The target is a TraR/DksA family transcriptional regulator from the Patescibacteria group.

Target sequence: MAIPKDKLAELKETLLQEKERIQKNIKVLSKNMDFGDSPGMNNEEADESEETANELATIETLKDRVDNIDSALEKMAAGTYGVCDNCKGDIELELLEANPESAVCKKCKD

Starting nanobody, numbered sequentially along its chain: QVQLVESGGGLVQAEGSLRLSCLVSGDIFDDNSMGWYRQAPGKQREFVARIGHRGGLYYADSVRGRFTISKDNSKKTLYLQMGSLQPEDTAVYYCRLLYYDDYWGQGTQVTVSS

Folding the sequences together gives this model.
Amino acid sequence: MAIPKDKLAELKETLLQEKERIQKNIKVLSKNMDFGDSPGMNNEEADESEETANELATIETLKDRVDNIDSALEKMAAGTYGVCDNCKGDIELELLEANPESAVCKKCKD
Amino acid sequence: QVQLVESGGGLVQAEGSLRLSCLVSGDIFDDNSMGWYRQAPGKQREFVARIGHRGGLYYADSVRGRFTISKDNSKKTLYLQMGSLQPEDTAVYYCRLLYYDDYWGQGTQVTVSS
Repeated sequence: MAIPKDKLAELKETLLQEKERIQKNIKVLSKNMDFGDSPGMNNEEADESEETANELATIETLKDRVDNIDSALEKMAAGTYGVCDNCKGDIELELLEANPESAVCKKCKD
Repeated sequence: QVQLVESGGGLVQAEGSLRLSCLVSGDIFDDNSMGWYRQAPGKQREFVARIGHRGGLYYADSVRGRFTISKDNSKKTLYLQMGSLQPEDTAVYYCRLLYYDDYWGQGTQVTVSS
């Protein structure tokens, strides 16, 4: 099913705003980890910290989301947005309205 | 300061091959989403290929099977191997590196003659 032109524009704007928000969060989290470095950080204790591991995992998840948003925007520019990566069928508009970066349809997600 | 410097563009005959390089200065090369985009005269910039931050490879349908993206972490260099080139591949090719900001190179011209 073709996505209405006005709806596509709304979804694109949502993606752009969310990308900017996420990039700012990555920047803040990355600076906090750099700022927390001390002369003693070379002593292996930084890599073993549970708090540092949690912060790194958060950054990785945010980077995954930026990749997903970029993929959705690339598809919008190419005219292929809304096609499921798995089955190549249409992604339900309801799913795209709830999560514009979705790359698989409801059936393929289970 | 982060700089991206593209090279390897030029004039090539149809069905020819070309390899583009993008040298990244600075410490942000590793674990970044990076890619190539292109813009032909009078057209919007379009996606060509990207390596996601986890190493996933993404290609535009128009280049899949003909272009290969890769990187060399030791040289801090992103590559685009372009094969079976056609006149419609003529464009300025831009390197992109994505982290908490978007970084773009200046572009390198690729011209494919018939």

Every structure and binding outcome here is a computed prediction, not a measurement.

## Trial 1: Arg50 and Tyr100

The starting nanobody, our reference, receives two substitutions: arginine 50 to glutamate and tyrosine 100 to phenylalanine. Arg50, in the CDR2 loop, forms salt bridges with target Asp67 and Glu74 and a hydrogen bond with Ser71. Tyr100, in CDR3, rests against target Ile26 and Lys27.

The variant is predicted to bind far more weakly and cannot be placed reliably. A negative charge facing acidic residues is a likely cause.

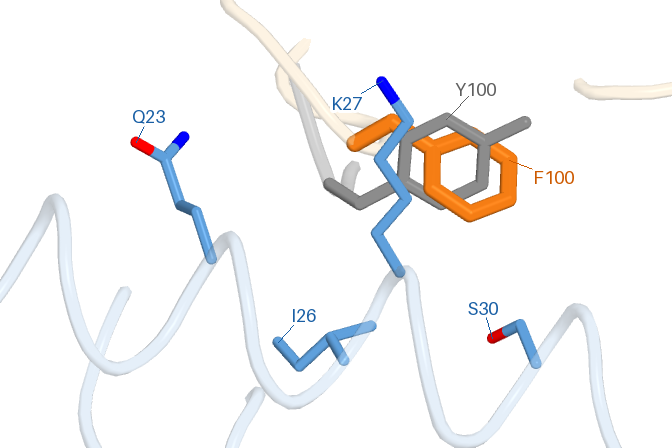
Tyrosine 100 to phenylalanine, overlaid on the reference pose, with the old side chain gray, the new orange, and target residues including Ile26 and Lys27 blue. Throughout, dashed lines are the polar contacts of just the one model drawn; the text follows the consensus of the predictions, so the two can differ.

## Trial 2: Arg50 and Arg96

Arginine 50 to phenylalanine comes with arginine 96 to histidine. Arg50 pairs with target Asp67 and Glu74, while Arg96, in CDR3, pairs with target Asp70 near the like-charged Lys19.

The predicted effect is strongly negative. No dependable pose emerges, but removing two positive charges plausibly costs much of the attraction to this acidic patch.

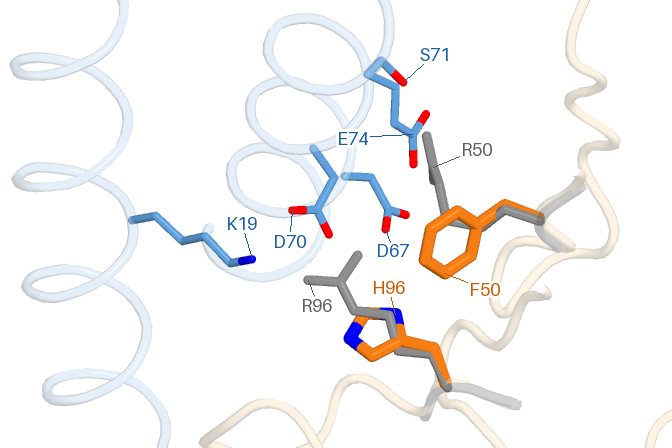
Arginine 50 to phenylalanine and arginine 96 to histidine, overlaid on the reference pose near target Asp67, Asp70 and Glu74.

## Trial 3: Ile28 and Asp31

Both substitutions lie in CDR1: isoleucine 28 to tyrosine and aspartate 31 to serine. Ile28 has no consistent partner, and Asp31 only grazes target Lys63.

Predicted binding is about the same, so the reference stays. Tyr28 remains unengaged, and a new backbone hydrogen bond from Ser31 to target Lys63 brings no evident gain.

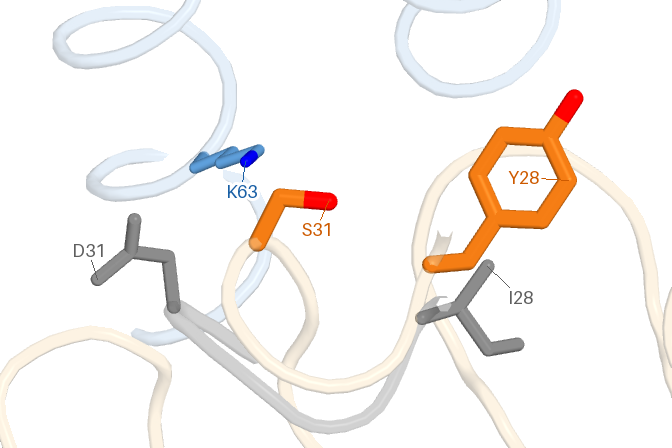
Aspartate 31 to serine and isoleucine 28 to tyrosine, with target Lys63.

## Trial 4: Arg54 and Leu98

Arginine 54 to tryptophan replaces a CDR2 residue that lies against target Asp64 and forms a salt bridge with it. Leucine 98 to methionine alters a CDR3 contact with target Val66.

This variant comes out behind in the prediction. Its placement is uncertain, so the lost charge pair is only a suspected cause.

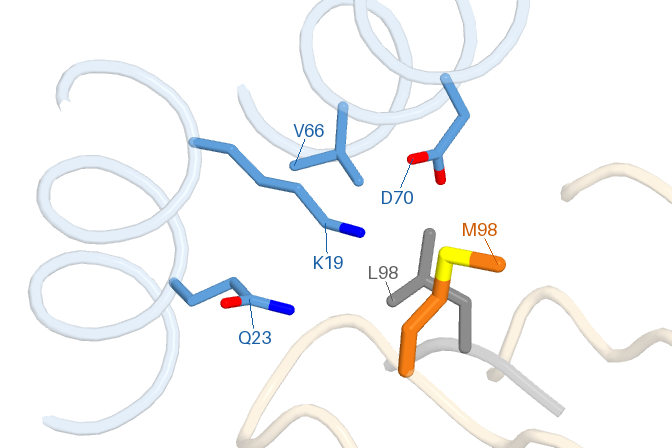
Leucine 98 to methionine, with target Val66 and Asp70.

## Trial 5: Arg50 and Tyr100

Arginine 50 to phenylalanine returns, now with tyrosine 100 to serine. The arginine contacts target Asp67, Ser71 and Glu74, and the tyrosine covers target Ile26 and Lys27.

The pair is computed to be unfavorable. Without a trustworthy pose, lost salt bridges and lost aromatic packing both remain possible explanations.

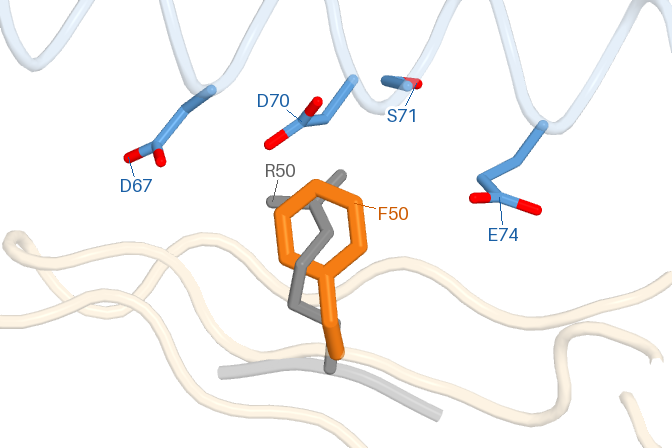
Arginine 50 to phenylalanine, with target Asp67, Ser71 and Glu74.

## Trial 6: Asp31 and Gly52

Next come aspartate 31 to glycine and, in CDR2, glycine 52 to asparagine. The old residues merely brush target Lys63 and Asp67, respectively.

The variant is predicted to bind more tightly and becomes the reference. The Gly31 backbone hydrogen-bonds to target Lys63, while Asn52 lies against target Asp67 and hydrogen-bonds to it. Binder Ser33 and His53 lose their bonds to that aspartate, and His53 also loses one to target Glu60. The new contacts may outweigh these losses, but neither substitution can be credited alone.

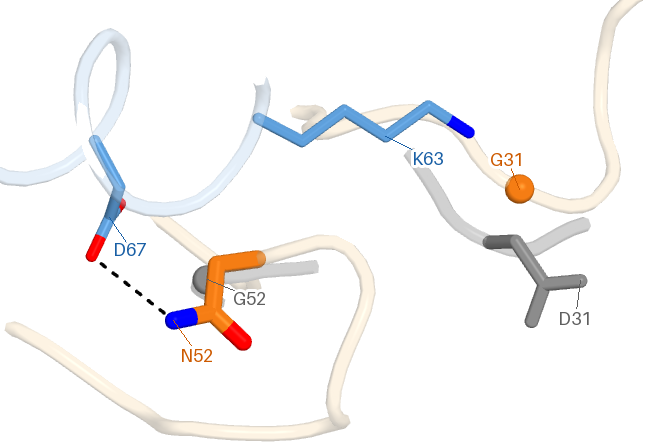
Glycine 52 to asparagine and aspartate 31 to glycine, with target Lys63 and Asp67.

## Trial 7: Arg96 and Asp101

CDR3 receives arginine 96 to lysine and aspartate 101 to tyrosine. Arg96 forms a salt bridge with target Asp70, and Asp101 forms one with target Lys27.

The predicted effect is positive, and both are carried forward. Lys96 keeps the bridge, still close to target Lys19, and Tyr101 hydrogen-bonds to target Lys27. Binder Asn32 gains a hydrogen bond to target Lys63, and Tyr37 and Leu98 settle against target Glu74 and Asp70, respectively, although Asn52 loses its packing. The benefit may come from this broader adjustment.

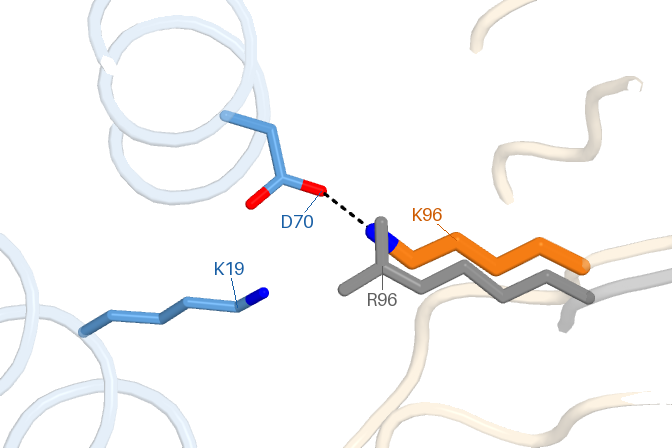
Arginine 96 to lysine, with target Lys19 and Asp70.

## Trial 8: Leu98 and Tyr99

The substitutions are leucine 98 to tyrosine and tyrosine 99 to histidine. Leu98 touches target Val66 and Asp70. Tyr99 lies against target Ile26 and Lys63 and hydrogen-bonds to Ser30 and, through its backbone, Gln23.

Weaker binding is predicted. Tyr98 rests on target Asp70 and bonds to Glu74, but His99 hardly reaches the target, and binder Lys96 loses its salt bridge. The added contacts apparently cannot make up for those lost.

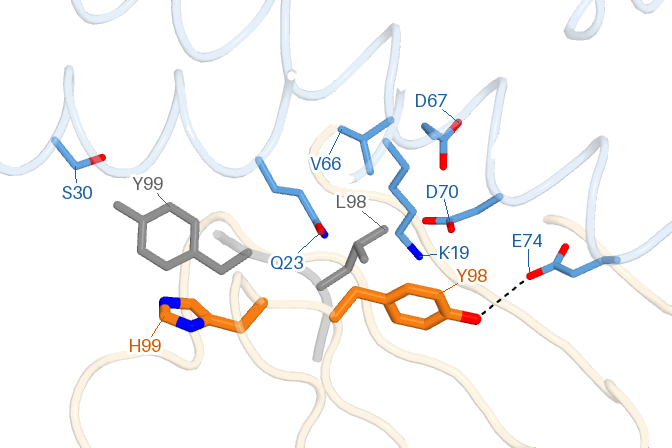
Leucine 98 to tyrosine and tyrosine 99 to histidine, with target Gln23, Asp70 and Glu74.

## Trial 9: Gly31 and Tyr58

Glycine 31 to threonine accompanies tyrosine 58 to isoleucine. The Gly31 backbone bonds to target Lys63, and Tyr58, in CDR2, skims target Asp67.

The prediction is essentially level, and the reference stands. Ile58 has no regular contact. Thr31 keeps the backbone bond, which evidently needs no particular side chain.

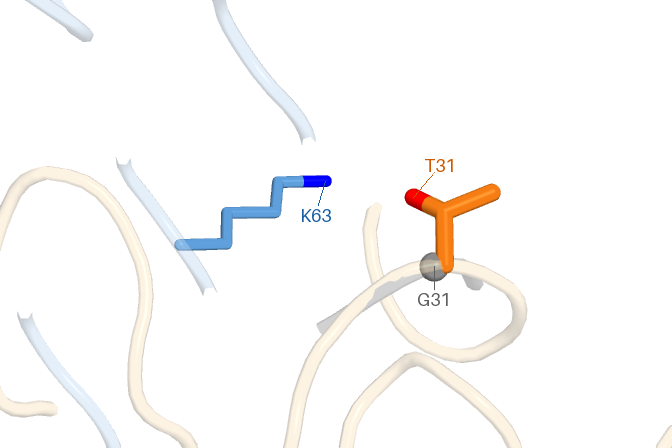
Glycine 31 to threonine, with target Lys63.

## Trial 10: Asn32 and Arg50

Asparagine 32 to aspartate changes a CDR1 hydrogen-bond partner of target Lys63. Arginine 50 to asparagine changes the partner of target Asp67, Ser71 and Glu74.

The variant falls far behind in the prediction. Neither new residue holds a contact, and binder Tyr99 trades target Gln23 and Ile26 for Val66 and Asp67. Losing the long, charged side chain may let the interface slip.

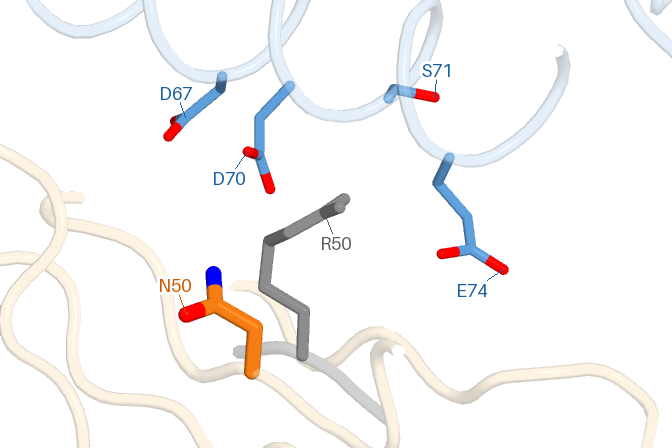
Arginine 50 to asparagine, with target Asp67, Ser71 and Glu74.

## Trial 11: Arg50 and Lys96

Arginine 50 to asparagine is now paired with lysine 96 to glycine. Between them, the old residues form salt bridges with target Asp67, Asp70 and Glu74.

This is computed to be highly unfavorable, and the pose is unresolved. As in trial 2, the likely problem is stripping both positive charges from opposite an acidic patch.

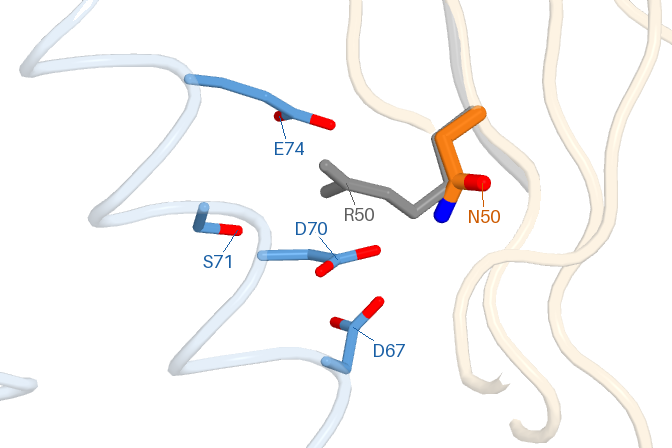
Arginine 50 to asparagine, overlaid on the reference pose near target Asp67 and Glu74.

## Trial 12: Leu98 and Tyr99

Leucine 98 to histidine joins tyrosine 99 to proline. Leu98 sits against target Val66 and Asp70, and Tyr99 contacts target Gln23, Ile26, Ser30 and Lys63.

Much weaker binding is predicted. His98 hydrogen-bonds to target Asp70, binder Lys96 loses its bridge to that residue, and Pro99 only grazes target Gln23. Proline lacks both an aromatic ring and a backbone NH, and may also distort the loop.

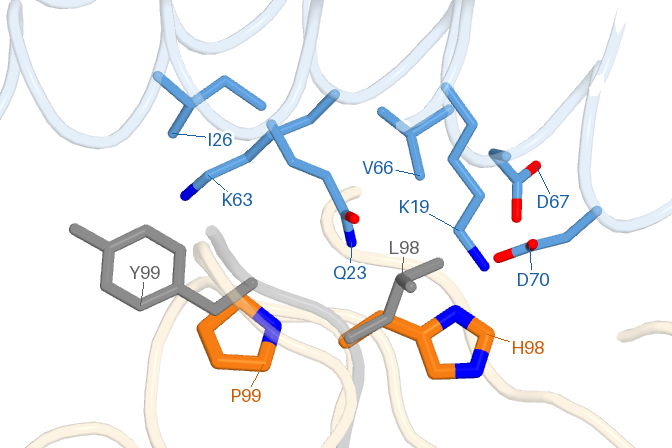
Leucine 98 to histidine and tyrosine 99 to proline, with target Gln23, Ile26 and Asp70.

## Trial 13: Tyr58 and Leu98

This trial combines tyrosine 58 to glutamate with leucine 98 to threonine. Tyr58 lightly touches target Asp67, and Leu98 rests on target Val66 and Asp70.

The variant comes out ahead in the prediction and becomes the reference. Glu58 sits near the like-charged target Glu74, Thr98 makes only glancing contacts, and binder Tyr101 gains packing against target Lys27. That packing may help, but the contacts do not readily explain the gain.

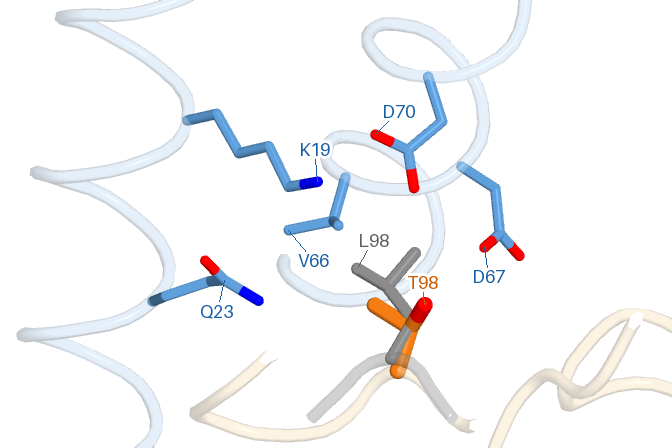
Leucine 98 to threonine, with target Gln23, Val66 and Asp70.

## Trial 14: Arg50 and Arg54

CDR2 receives arginine 50 to histidine and arginine 54 to asparagine. In this reference, Arg50 bridges only to target Glu74, and Arg54 to target Asp64.

The predicted effect is negative. His50 scarcely reaches target Glu74, while Asn54 hydrogen-bonds to target Asp64. Neutral polar contacts probably replace the two charge pairs only in part.

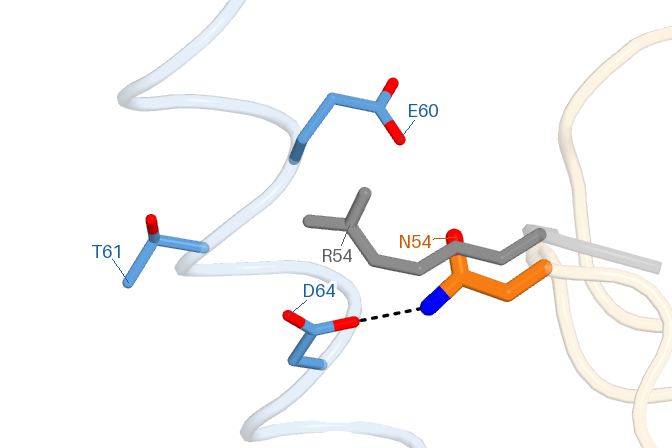
Arginine 54 to asparagine, with target Glu60, Thr61 and Asp64.

## Trial 15: Arg50 and Lys96

Arginine 50 to leucine and lysine 96 to arginine change the salt-bridge partners of target Glu74 and Asp70, respectively.

The design is predicted to bind much more weakly. Arg96 preserves its bridge, whereas Leu50 finds no lasting contact. A hydrophobic group may suit this polar patch poorly, though reversing part of trial 7 could also contribute.

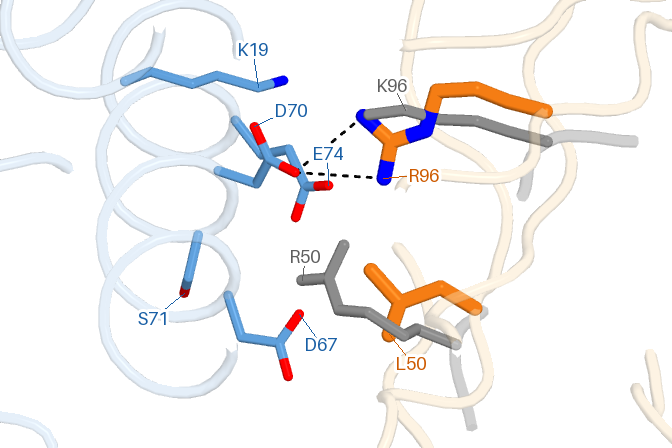
Lysine 96 to arginine and arginine 50 to leucine, with target Asp70 and Glu74.

## Trial 16: Arg50 and Tyr100

Arginine 50 to serine comes with tyrosine 100 to valine. Arg50 pairs with target Glu74, and Tyr100 covers target Ile26, Lys27 and Ser30.

The computed effect is about neutral, so the reference is kept. Ser50 makes no stable contact, Val100 still touches target Ile26 and Lys27, and binder Tyr101 loses its packing. Arg50 is thus replaceable in this combination. A small polar residue may be easier to accommodate than leucine, but the contacts leave the reason open.

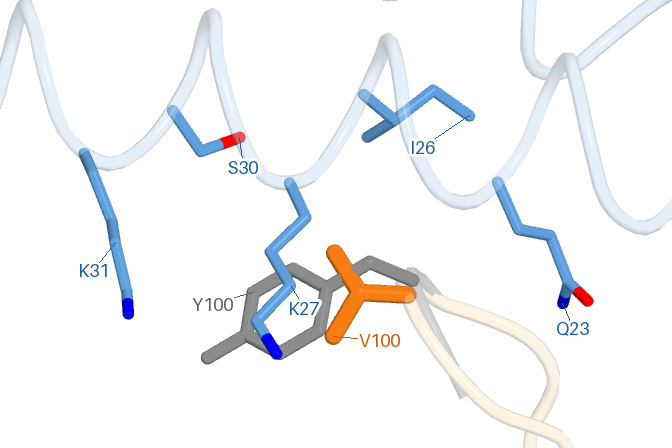
Tyrosine 100 to valine, with target Ile26, Lys27 and Ser30.

## Trial 17: Asn52 and Arg54

The substitutions are asparagine 52 to glutamate and arginine 54 to aspartate. Asn52 now just brushes target Asp67, while Arg54 pairs with target Asp64.

The prediction puts this variant far behind, with no reliable placement. Two new carboxylates facing target aspartates suggest electrostatic repulsion.

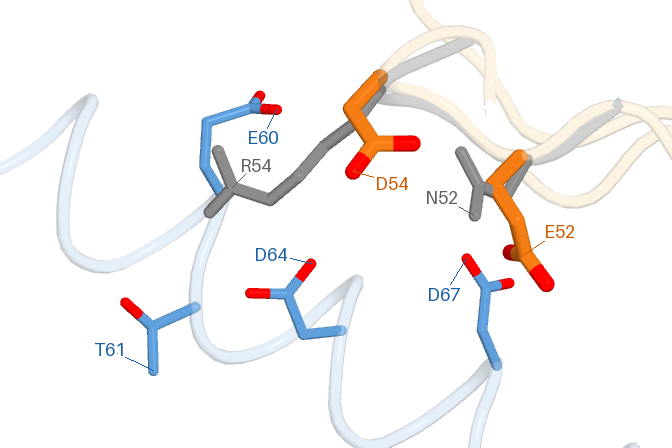
Arginine 54 to aspartate and asparagine 52 to glutamate, overlaid on the reference pose near target Asp64 and Asp67.

## Trial 18: His53 and Lys96

Histidine 53 to tyrosine accompanies lysine 96 to asparagine. His53, in CDR2, nestles against target Glu60, Lys63 and Asp64, hydrogen-bonding to both acids. Lys96 bridges to target Asp70.

The pair is computed to be strongly unfavorable. Tyr53 still touches target Glu60 and Lys63 and makes a backbone bond to Asp67, but the histidine's hydrogen bonds are gone, and Asn96 has no steady partner. Either loss could account for the result.

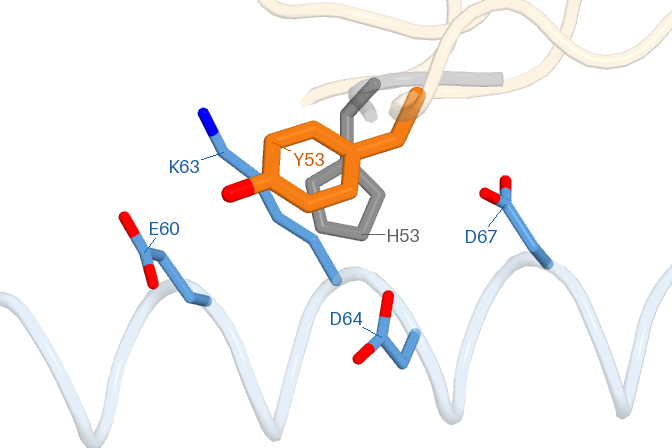
Histidine 53 to tyrosine, with target Glu60, Lys63, Asp64 and Asp67.

## What the predictions favor

The best design is the reference from trial 13, predicted to bind far more tightly than the start. It carries aspartate 31 to glycine, glycine 52 to asparagine, tyrosine 58 to glutamate, arginine 96 to lysine, leucine 98 to threonine and aspartate 101 to tyrosine.

Final sequence: QVQLVESGGGLVQAEGSLRLSCLVSGDIFDGNSMGWYRQAPGKQREFVARINHRGGLEYADSVRGRFTISKDNSKKTLYLQMGSLQPEDTAVYYCKLTYYYDYWGQGTQVTVSS

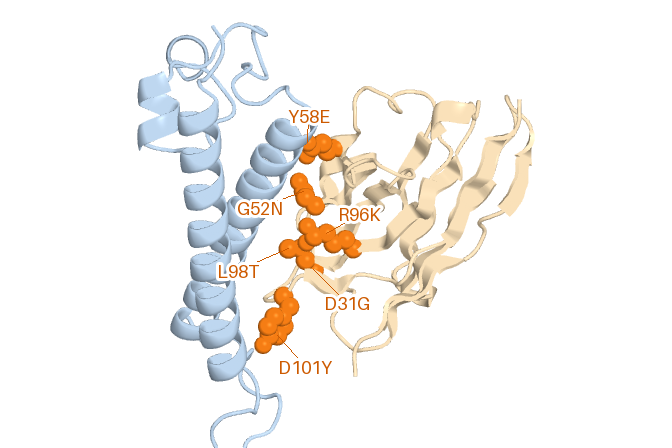
The final complex, with the target pale blue, the binder pale orange and side chains that differ from the start as orange spheres.

Along the target's acidic helical face, the predictions favor positive charges and hydrogen-bond donors: binder Lys96 for target Asp70, Arg54 for target Asp64, and His53 for target Glu60 and Asp64. Target Glu74 is met by the binder's framework aromatics Tyr37 and Phe47 and by Arg50, whose replacement is tolerated only in the variant with Ser50 and Val100.

Around target Ile26 and Lys27, they favor packing from binder tyrosines 99, 100 and 101, with valine apparently acceptable at 100, while binder Asp102 pairs with target Lys19. Binder position 31 works through its backbone and accepts several small residues, and position 98 appears not to need bulk.

Because the substitutions come in pairs, these preferences are inferences. The predictions argue against acidic residues at binder positions 50, 52 and 54, against removing the positive charge at 96, and against giving up Tyr99 while placing a ring at 98.